The surface this nanobody covers on the lasso peptide biosynthesis B2 protein of Sphingorhabdus sp. is a meeting place of helices, strands and loops. It mixes aromatic and aliphatic side chains with a few positively charged ones.

The target sequence, which may be one domain of the protein: MCVLRDRVRKGKRGIHFLLLGAELCVQLGKAAWTVRFVPFKDYGRQLKDIADSNPPPLQLARDIRRIVNLVSPILPERSNCLICGIAAKRMFARRGYGSELSFGVDPAATPMVAHAWLVAASIVVTGKSGRAKFSEVVRL

The starting nanobody: QVQLVESGGGLVQPRGSLRLSCAASGFIFGIFYESWYRQAPGKEREMVSTIFLIPDKTNYSDSVKGRFTISRDNAKNTVYLHMNSLKPEDTAVYYCNANSFSSSPWGQGTQVTVSS

In silico complex, binder last:
Amino acid sequence: MCVLRDRVRKGKRGIHFLLLGAELCVQLGKAAWTVRFVPFKDYGRQLKDIADSNPPPLQLARDIRRIVNLVSPILPERSNCLICGIAAKRMFARRGYGSELSFGVDPAATPMVAHAWLVAASIVVTGKSGRAKFSEVVRL
Amino acid sequence: QVQLVESGGGLVQPRGSLRLSCAASGFIFGIFYESWYRQAPGKEREMVSTIFLIPDKTNYSDSVKGRFTISRDNAKNTVYLHMNSLKPEDTAVYYCNANSFSSSPWGQGTQVTVSS
Repeated sequence: MCVLRDRVRKGKRGIHFLLLGAELCVQLGKAAWTVRFVPFKDYGRQLKDIADSNPPPLQLARDIRRIVNLVSPILPERSNCLICGIAAKRMFARRGYGSELSFGVDPAATPMVAHAWLVAASIVVTGKSGRAKFSEVVRL
Repeated sequence: QVQLVESGGGLVQPRGSLRLSCAASGFIFGIFYESWYRQAPGKEREMVSTIFLIPDKTNYSDSVKGRFTISRDNAKNTVYLHMNSLKPEDTAVYYCNANSFSSSPWGQGTQVTVSS
């Protein structure tokens, strides 16, 4: 009885990750399209308008972070942080949850370098390492 | 493939005014911010002013604050640097830079010379 219940629970988690992975792939495609064809000012305003919702459950934020970490290495490096951040923020927003997409600059570089990262439920979901050298300019 | 073309440089007398333009072409919509830099002979390139599209914010180096104004015409994809109260130490090649997370191209530069 306990072993069977544990197997059903693990099976439900497997399906959950498959659905999140499929959703992430769709949202990455939509985010790539957005970045290509919509001015940064316009989609930045749209993302800001959904920022004030309640935070997600911590486990959901961890699950989305895990899926992003599995997928992000196969994305083009130059726009990876922006695309992943937008995609993940939209996944939270579709569930009615808020998250904070931050944009920062490294003012010590010439020219200045930009970076994007997403925080949800007090954890960094996208835009991993290197963040410490960036000064935040805007939070959406 | 983003190209930036600066214009408006020239020779000007002290306390004079000049407007630089930076026209962007070839890239579409990814610009997060645009900046003016300058490089005087024998010195390193330094930031002069930056305009962010979000938030709608501008920054200036201390040496130009109160004298220079950066602005953007979104319809023309052009950034302006209005330079007032020019001093001989403002003499430099002025460069435009745009950042879109994936690339950070420079223009070719425009010479500004303030006579002493």

Residues are numbered sequentially along each chain, with no antibody numbering scheme. All structures and binding effects here are computed, not measured, and may be mistaken. Each trial makes several substitutions in the running best, initially the starting nanobody.

What do F29K, G30L, L53Y and F101W do together? In CDR1, Phe29 lies against the target's Phe37 and Pro39, and Gly30 grazes its Phe40. Leu53 in CDR2 has no steady partner, while Phe101 in CDR3 sits among target Leu82, Phe103, Ala114 and His115.

Predicted binding is improved, and all four carry forward. Trp101 keeps those neighbours and adds target Phe40, Cys81 and Ala116, while Leu30 reaches target Val35 and Phe40. Lys29 preserves a backbone hydrogen bond to that Phe40, and Tyr53 only skims the surface. Fuller hydrophobic packing probably explains the gain, though no single substitution can claim it.

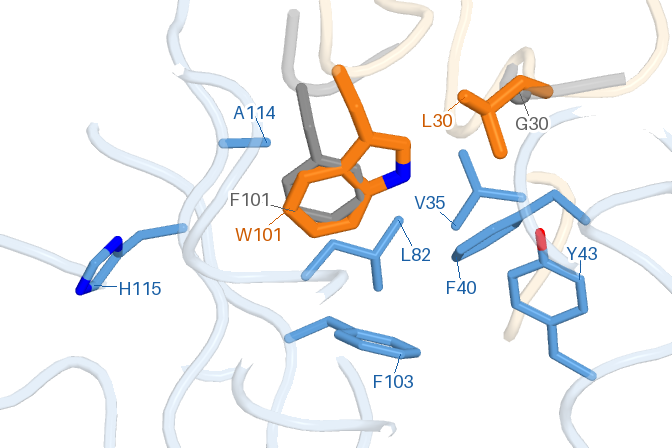
F101W and G30L, with old side chains in gray, new ones in orange, and target residues including Val35, Phe40 and Leu82 in blue. Each close-up shows one of several predicted models, with close polar atoms joined by dashes; the description keeps to bonds found in a majority of the models.

How do F32I, T50V, I54E and N97M fare? Phe32 touches the target's Phe40, Phe103 and Ala114, Thr50 its Met112, Ile54 its Phe40, Lys41 and Val138, and Asn97 its Pro111.

Predicted affinity decreases sharply, and the nanobody shifts. Ile32 retains only target Phe40 and Glu54 only target Lys41, while Val50 and Met97 lose steady contact. Any charge attraction apparently fails to replace the lost packing.

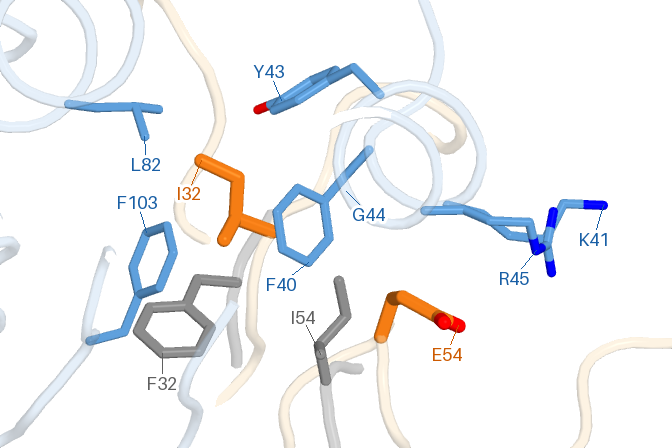
I54E and F32I beside target Phe40, Lys41 and Phe103.

What about K29S, L30S, Y33T and I54Y? Lys29 meets target Pro39, and Leu30 and Ile54 share target Phe40. Tyr33 covers the target's Val105 and Met112, hydrogen bonding to the latter's backbone.

Predicted binding is greatly reduced. Tyr54 spreads onto target Gly44, Arg45 and Leu140, but Ser30 and Thr33 contribute almost no contact. The small polar side chains likely leave hydrophobic surface uncovered.

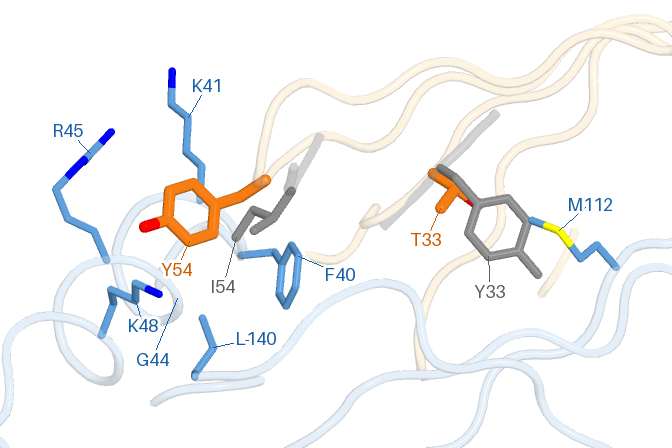
I54Y and Y33T with target Phe40, Arg45, Met112 and Leu140.

What follows from L30M, Y33F, W101G and S102G? Leu30 rests on the target's Val35 and Phe40, and Tyr33 on its Val105 and Met112. Trp101 fills the site around target Leu82, and Ser102 brushes target Ser79.

The result is a large decrease in predicted affinity. Phe33 still packs, but Met30 hardly reaches the target and Gly101 keeps none of tryptophan's contacts. That vacancy is the likeliest cause, perhaps compounded by a floppier CDR3.

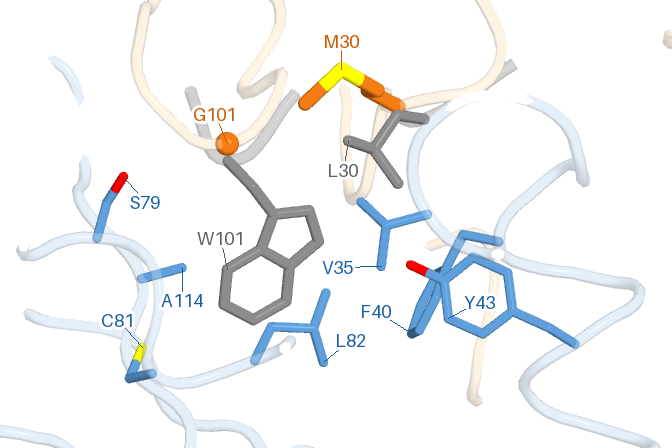
W101G and L30M near target Val35, Phe40 and Leu82.

How does the interface respond to Y33H, I54E, N97Q and N99V? Tyr33 contacts the target's Met112, Ile54 its Phe40 and Val138, and Asn97 its Pro111, while Asn99 skims Met112 through Ala114 on the target.

Predicted binding is much reduced. The variant cannot be placed reliably, so contacts cannot explain why.

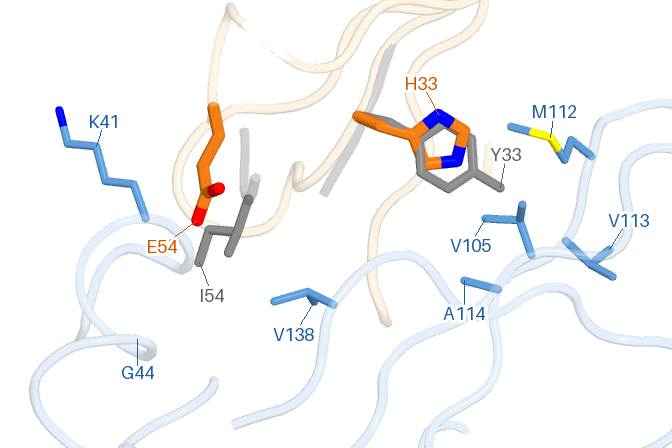
I54E and Y33H laid onto the earlier design's pose, with target Lys41, Val105 and Met112.

What happens with K29H, L30H, S35G and S104T? Lys29 leans on the target's Pro39 and Leu30 on its Val35 and Phe40. Ser35 and Ser104 both lightly touch its Met112.

Predicted affinity decreases steeply. His30 hydrogen bonds to the backbone of target Val35 and Arg36, but neither it nor Trp101 now packs against target Phe40. The polar bonds seem a poor exchange for covering that ring.

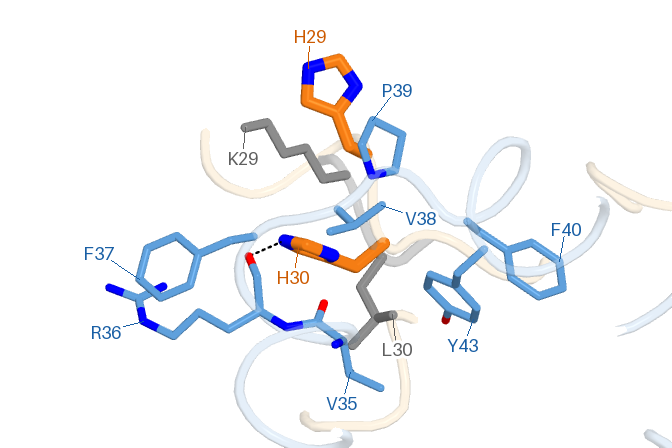
L30H and K29H along target Val35, Arg36, Pro39 and Phe40.

Where do F27Y, S35L and F52Y lead? Phe27 lies against the target's Arg36, Ser35 grazes its Met112, and Phe52 spans its Val105 and Val137.

Predicted binding is reduced. Tyr27 gains a hydrogen bond to target Arg36 and Leu35 presses on target Met112, but Tyr52 leaves target Val105. The binder's Thr50 and Asn97 also lose their packing, possibly because leucine crowds them.

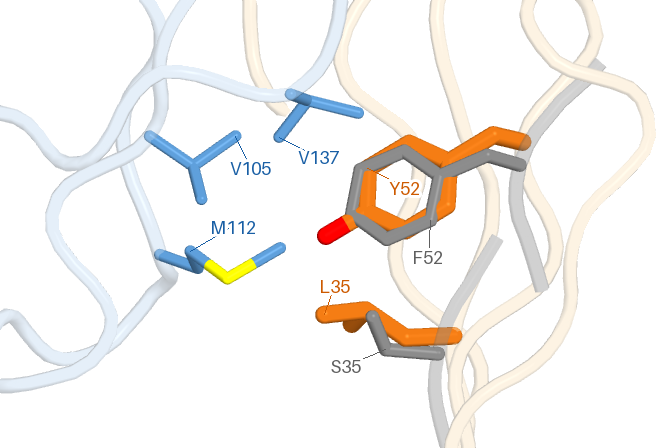
F52Y and S35L with target Val105, Met112 and Val137.

What comes of Y33F, F52Y and I54L? Tyr33 hydrogen bonds to the target's Met112 backbone, Phe52 meets its Val105 and Val137, and Ile54 its Phe40, Lys41 and Val138.

Predicted affinity increases, making this the running best. Leu54 trades target Lys41 for Tyr43, Phe33 keeps its packing without the hydrogen bond, and Tyr52 holds only target Val137. Elsewhere, Lys29 gains the target's Phe37, Phe32 its Val137 and framework Tyr37 its Pro111. A better overall hydrophobic fit is plausible, but the three effects cannot be separated.

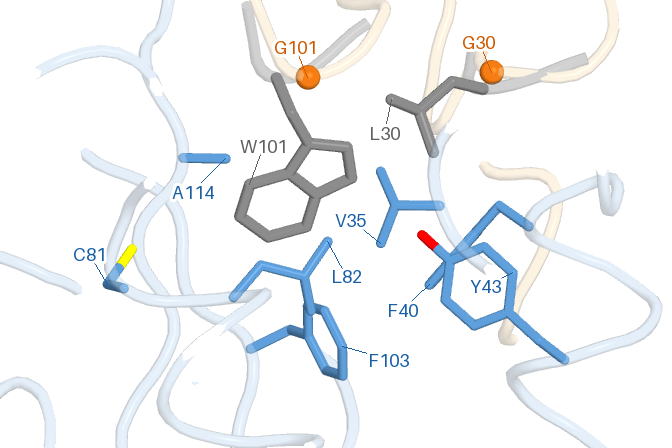
W101G and L30G near target Val35, Phe40 and Leu82.

Correction on the order: the trial with L30G, W101G and S102G comes before the Y33F, F52Y and I54L trial and starts from the earlier running best. What does it do? Leu30 covers the target's Val35 and Phe40, Trp101 fills the site around its Leu82, and Ser102 brushes its Ser79.

Predicted binding is greatly reduced. None of the glycines holds a steady contact, so lost burial is the probable cause. The following trials build on the running best carrying Y33F, F52Y and I54L.

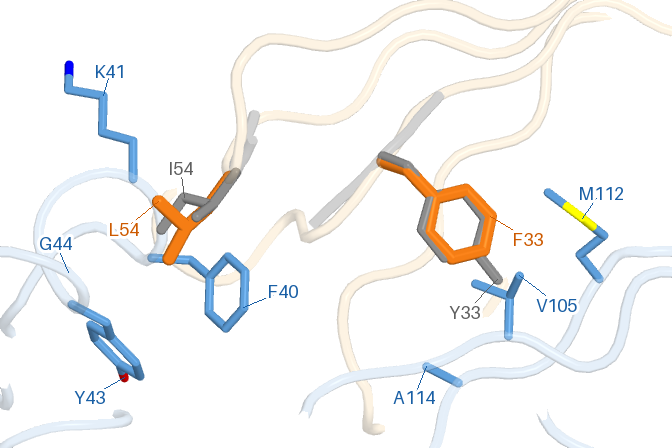
I54L and Y33F with target Phe40, Tyr43, Val105 and Met112.

How about L30V, Y52E and W101Y? Leu30 now touches the target's Val35 and Leu82, Tyr52 its Val137, and Trp101 the site lined by its Cys81, Leu82 and Ala116.

Predicted affinity decreases greatly. No dependable arrangement of the complex emerges, leaving the structural cause open.

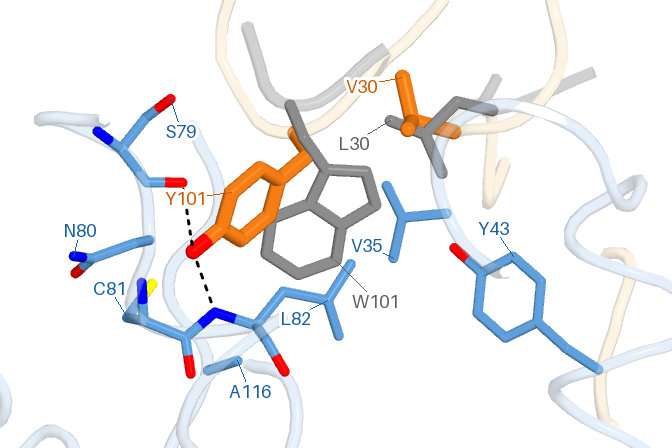
W101Y and L30V with target Val35, Cys81, Leu82 and Ala116.

What is the effect of F27Y, S35G, P55R and S104K? Phe27 rests on the target's Arg36 and Pro55 on its Val137 and Val138, while both serines graze its Met112.

Predicted binding is strongly reduced. Tyr27 and Arg55 hydrogen bond to the target backbone, and Lys104 reaches target Pro111 and Val113. Yet target Val137 loses contact with binder positions 32 and 55, which may outweigh those gains.

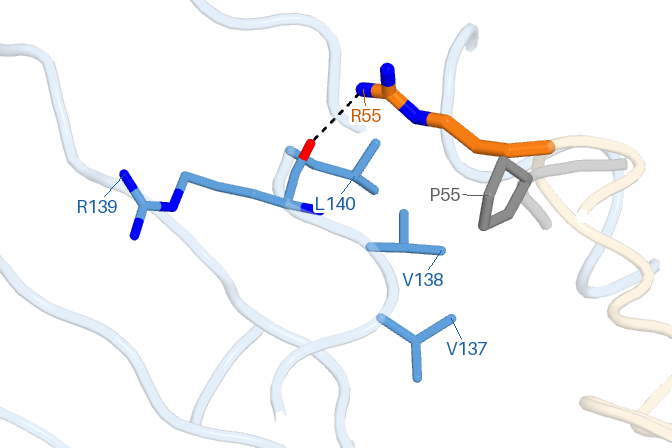
P55R beside target Val137, Val138 and Arg139.

What do L30Y, N97V, S102D and S104D bring? Leu30 bridges the target's Val35 and Leu82, and Asn97 meets its Pro111. Ser102 skims its Arg78, and Ser104 its Pro111 and Met112.

A large decrease in predicted affinity follows, despite a salt bridge from Asp104 to target Arg78. Tyr30 loses the target's Leu82, Lys29 its Phe37 and framework Trp106 its Thr110. The exposed charge pair probably cannot repay these losses.

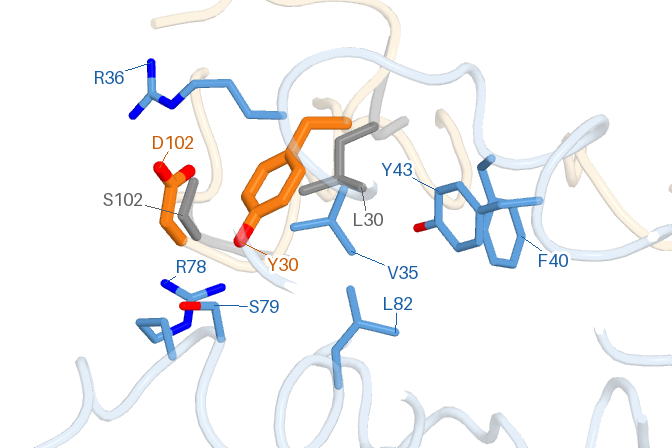
L30Y and S102D near target Val35, Arg78 and Leu82.

How do K29V, P55G and W101L turn out? Lys29 hydrogen bonds to the backbone of target Phe37 and Phe40, Pro55 covers target Val137 and Val138, and Trp101 occupies its site by target Leu82.

Predicted binding is sharply reduced. Val29 loses the hydrogen bonds, Gly55 has no steady partner, and Leu101 reaches only target Leu82, Ala114 and His115. Leucine, though hydrophobic, looks too small here.

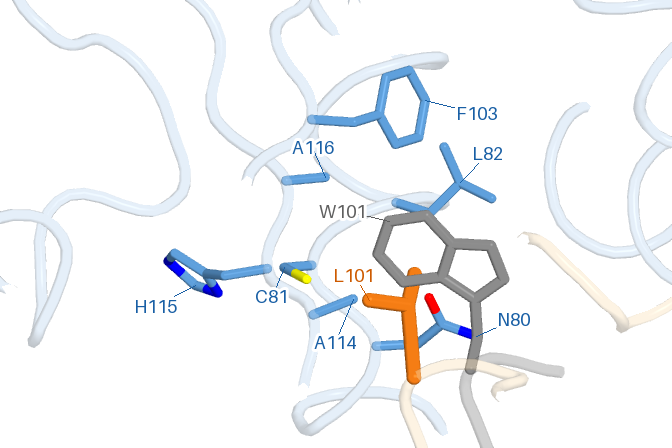
W101L among target Leu82, Phe103, Ala114 and His115.

What changes with K29W, L30T, P55M and N99L? Lys29 contacts the target's Phe37, Leu30 its Val35 and Leu82, and Pro55 its Val137 and Val138. Asn99 brushes its Ala114.

Predicted affinity decreases by a wide margin. Trp29 still bonds to the target backbone, but Thr30 makes only glancing contact and Met55 keeps just target Val138. Leu99 takes up target Ala114 as Phe32 loses it, suggesting competition for space.

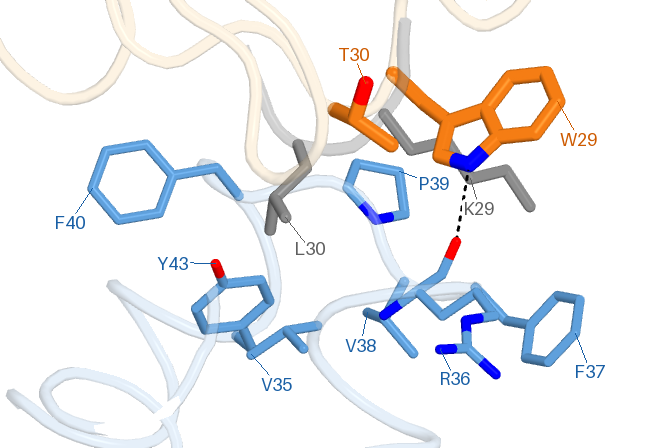
K29W and L30T along target Val35, Arg36, Pro39 and Phe40.

What results from F27L, I31Y and Y52S? Phe27 sits against the target's Arg36, Ile31 grazes its Phe40, and Tyr52 covers its Val137.

Predicted binding is greatly reduced. Tyr31 reaches target Phe40 and Leu82, but Lys29 loses its hydrogen bonds, Leu30 leaves target Val35, and Ser52 scarcely makes contact. The added ring may push CDR1 out of position.

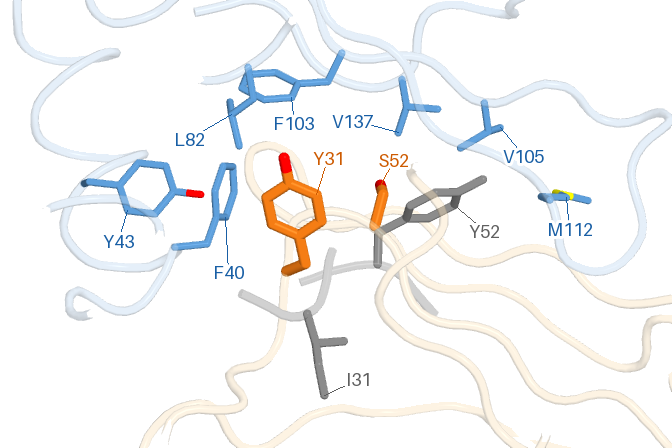
I31Y and Y52S with target Phe40, Leu82 and Val137.

How do F32I, F33Y, Y52L and L54W compare? Phe32 nestles among the target's Phe40, Phe103, Val105, Ala114 and Val137. Phe33 touches its Val105 and Met112, Tyr52 its Val137, and Leu54 its Phe40, Tyr43 and Val138.

Predicted affinity decreases heavily. Ile32 keeps only the target's phenylalanines, Trp54 moves toward its Arg45 and Lys48, and Lys29 loses its hydrogen bonds. Thinner central packing likely outweighs Tyr33's restored bond to target Met112.

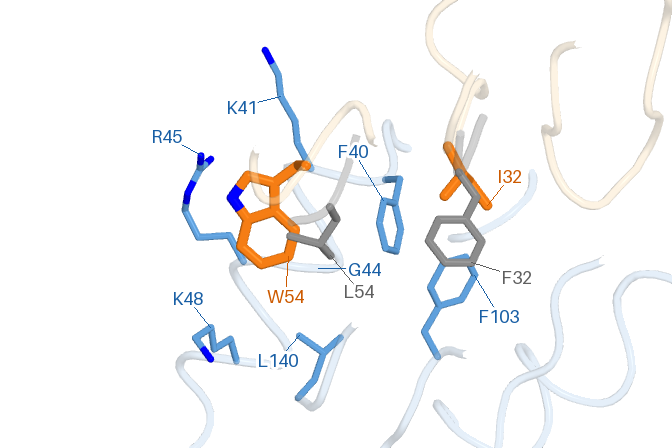
L54W and F32I with target Phe40, Arg45, Lys48 and Phe103.

What about K29V, Y52F and W101L? Lys29 bonds to the backbone of target Phe37 and Phe40, Tyr52 rests on target Val137, and Trp101 fills the site by target Leu82.

The reduction in predicted binding is large. Phe52 regains target Val105, but Val29 lacks the hydrogen bonds and Leu101 covers less of the site. With the binder's Pro55 intact this time, suspicion falls on K29V and W101L as a pair.

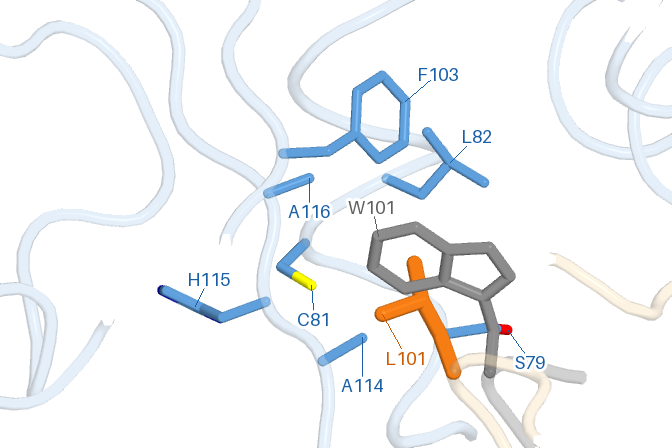
W101L beside target Cys81, Leu82, Phe103 and Ala116.

What happens with F27L, F33G, Y53K and S102P? Phe27 meets the target's Arg36 and Phe33 its Val105 and Met112. Tyr53 skims its Lys41, and Ser102 its Arg78.

Predicted affinity decreases sharply. Gly33 loses steady contact, the other new residues touch only lightly, and framework Tyr37 stops packing against target Thr110 and Pro111. Removing the ring probably loosens the hold on this part of the target.

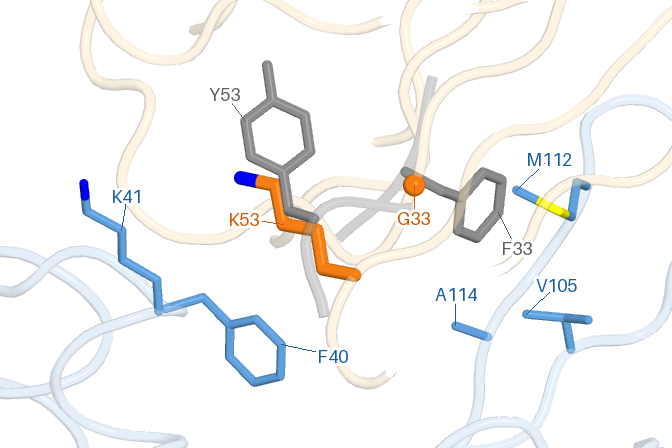
F33G and Y53K near target Phe40, Lys41, Val105 and Met112.

The best design overall carries F29K, G30L, Y33F, F52Y, L53Y, I54L and F101W, and its predicted binding is greatly improved over the start.

Its sequence: QVQLVESGGGLVQPRGSLRLSCAASGFIKLIFFESWYRQAPGKEREMVSTIYYLPDKTNYSDSVKGRFTISRDNAKNTVYLHMNSLKPEDTAVYYCNANSWSSSPWGQGTQVTVSS

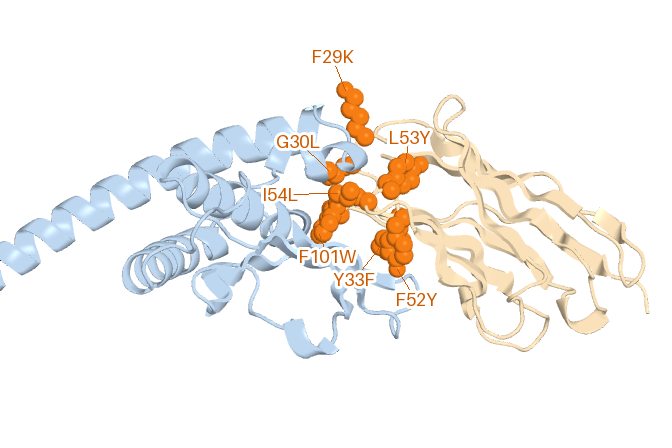
The final complex, with the target in pale blue, the binder in pale orange and side chains that differ from the start as orange spheres.

The predictions favor broad hydrophobic coverage of this target, although grouped substitutions make each positional preference an inference. At the centre, they favor tryptophan at binder position 101 and phenylalanine at 32, both against target Phe40, Phe103 and Ala114. Leucine suits position 30, by target Val35 and Leu82, and position 54, by target Phe40, Tyr43 and Val138.

Around that core, the favored binder has aromatic rings at 33 and 52, over target Met112 and Val137 respectively, and proline at 55. It preserves the backbone hydrogen bond from position 29 to target Phe40, and keeps framework Tyr37 and Trp106 against target Thr110 and Pro111.

The changes to avoid are small or charged replacements at the hydrophobic positions, and extra bulk that displaces neighbours. In these predictions, new hydrogen bonds and salt bridges do not make up for lost packing.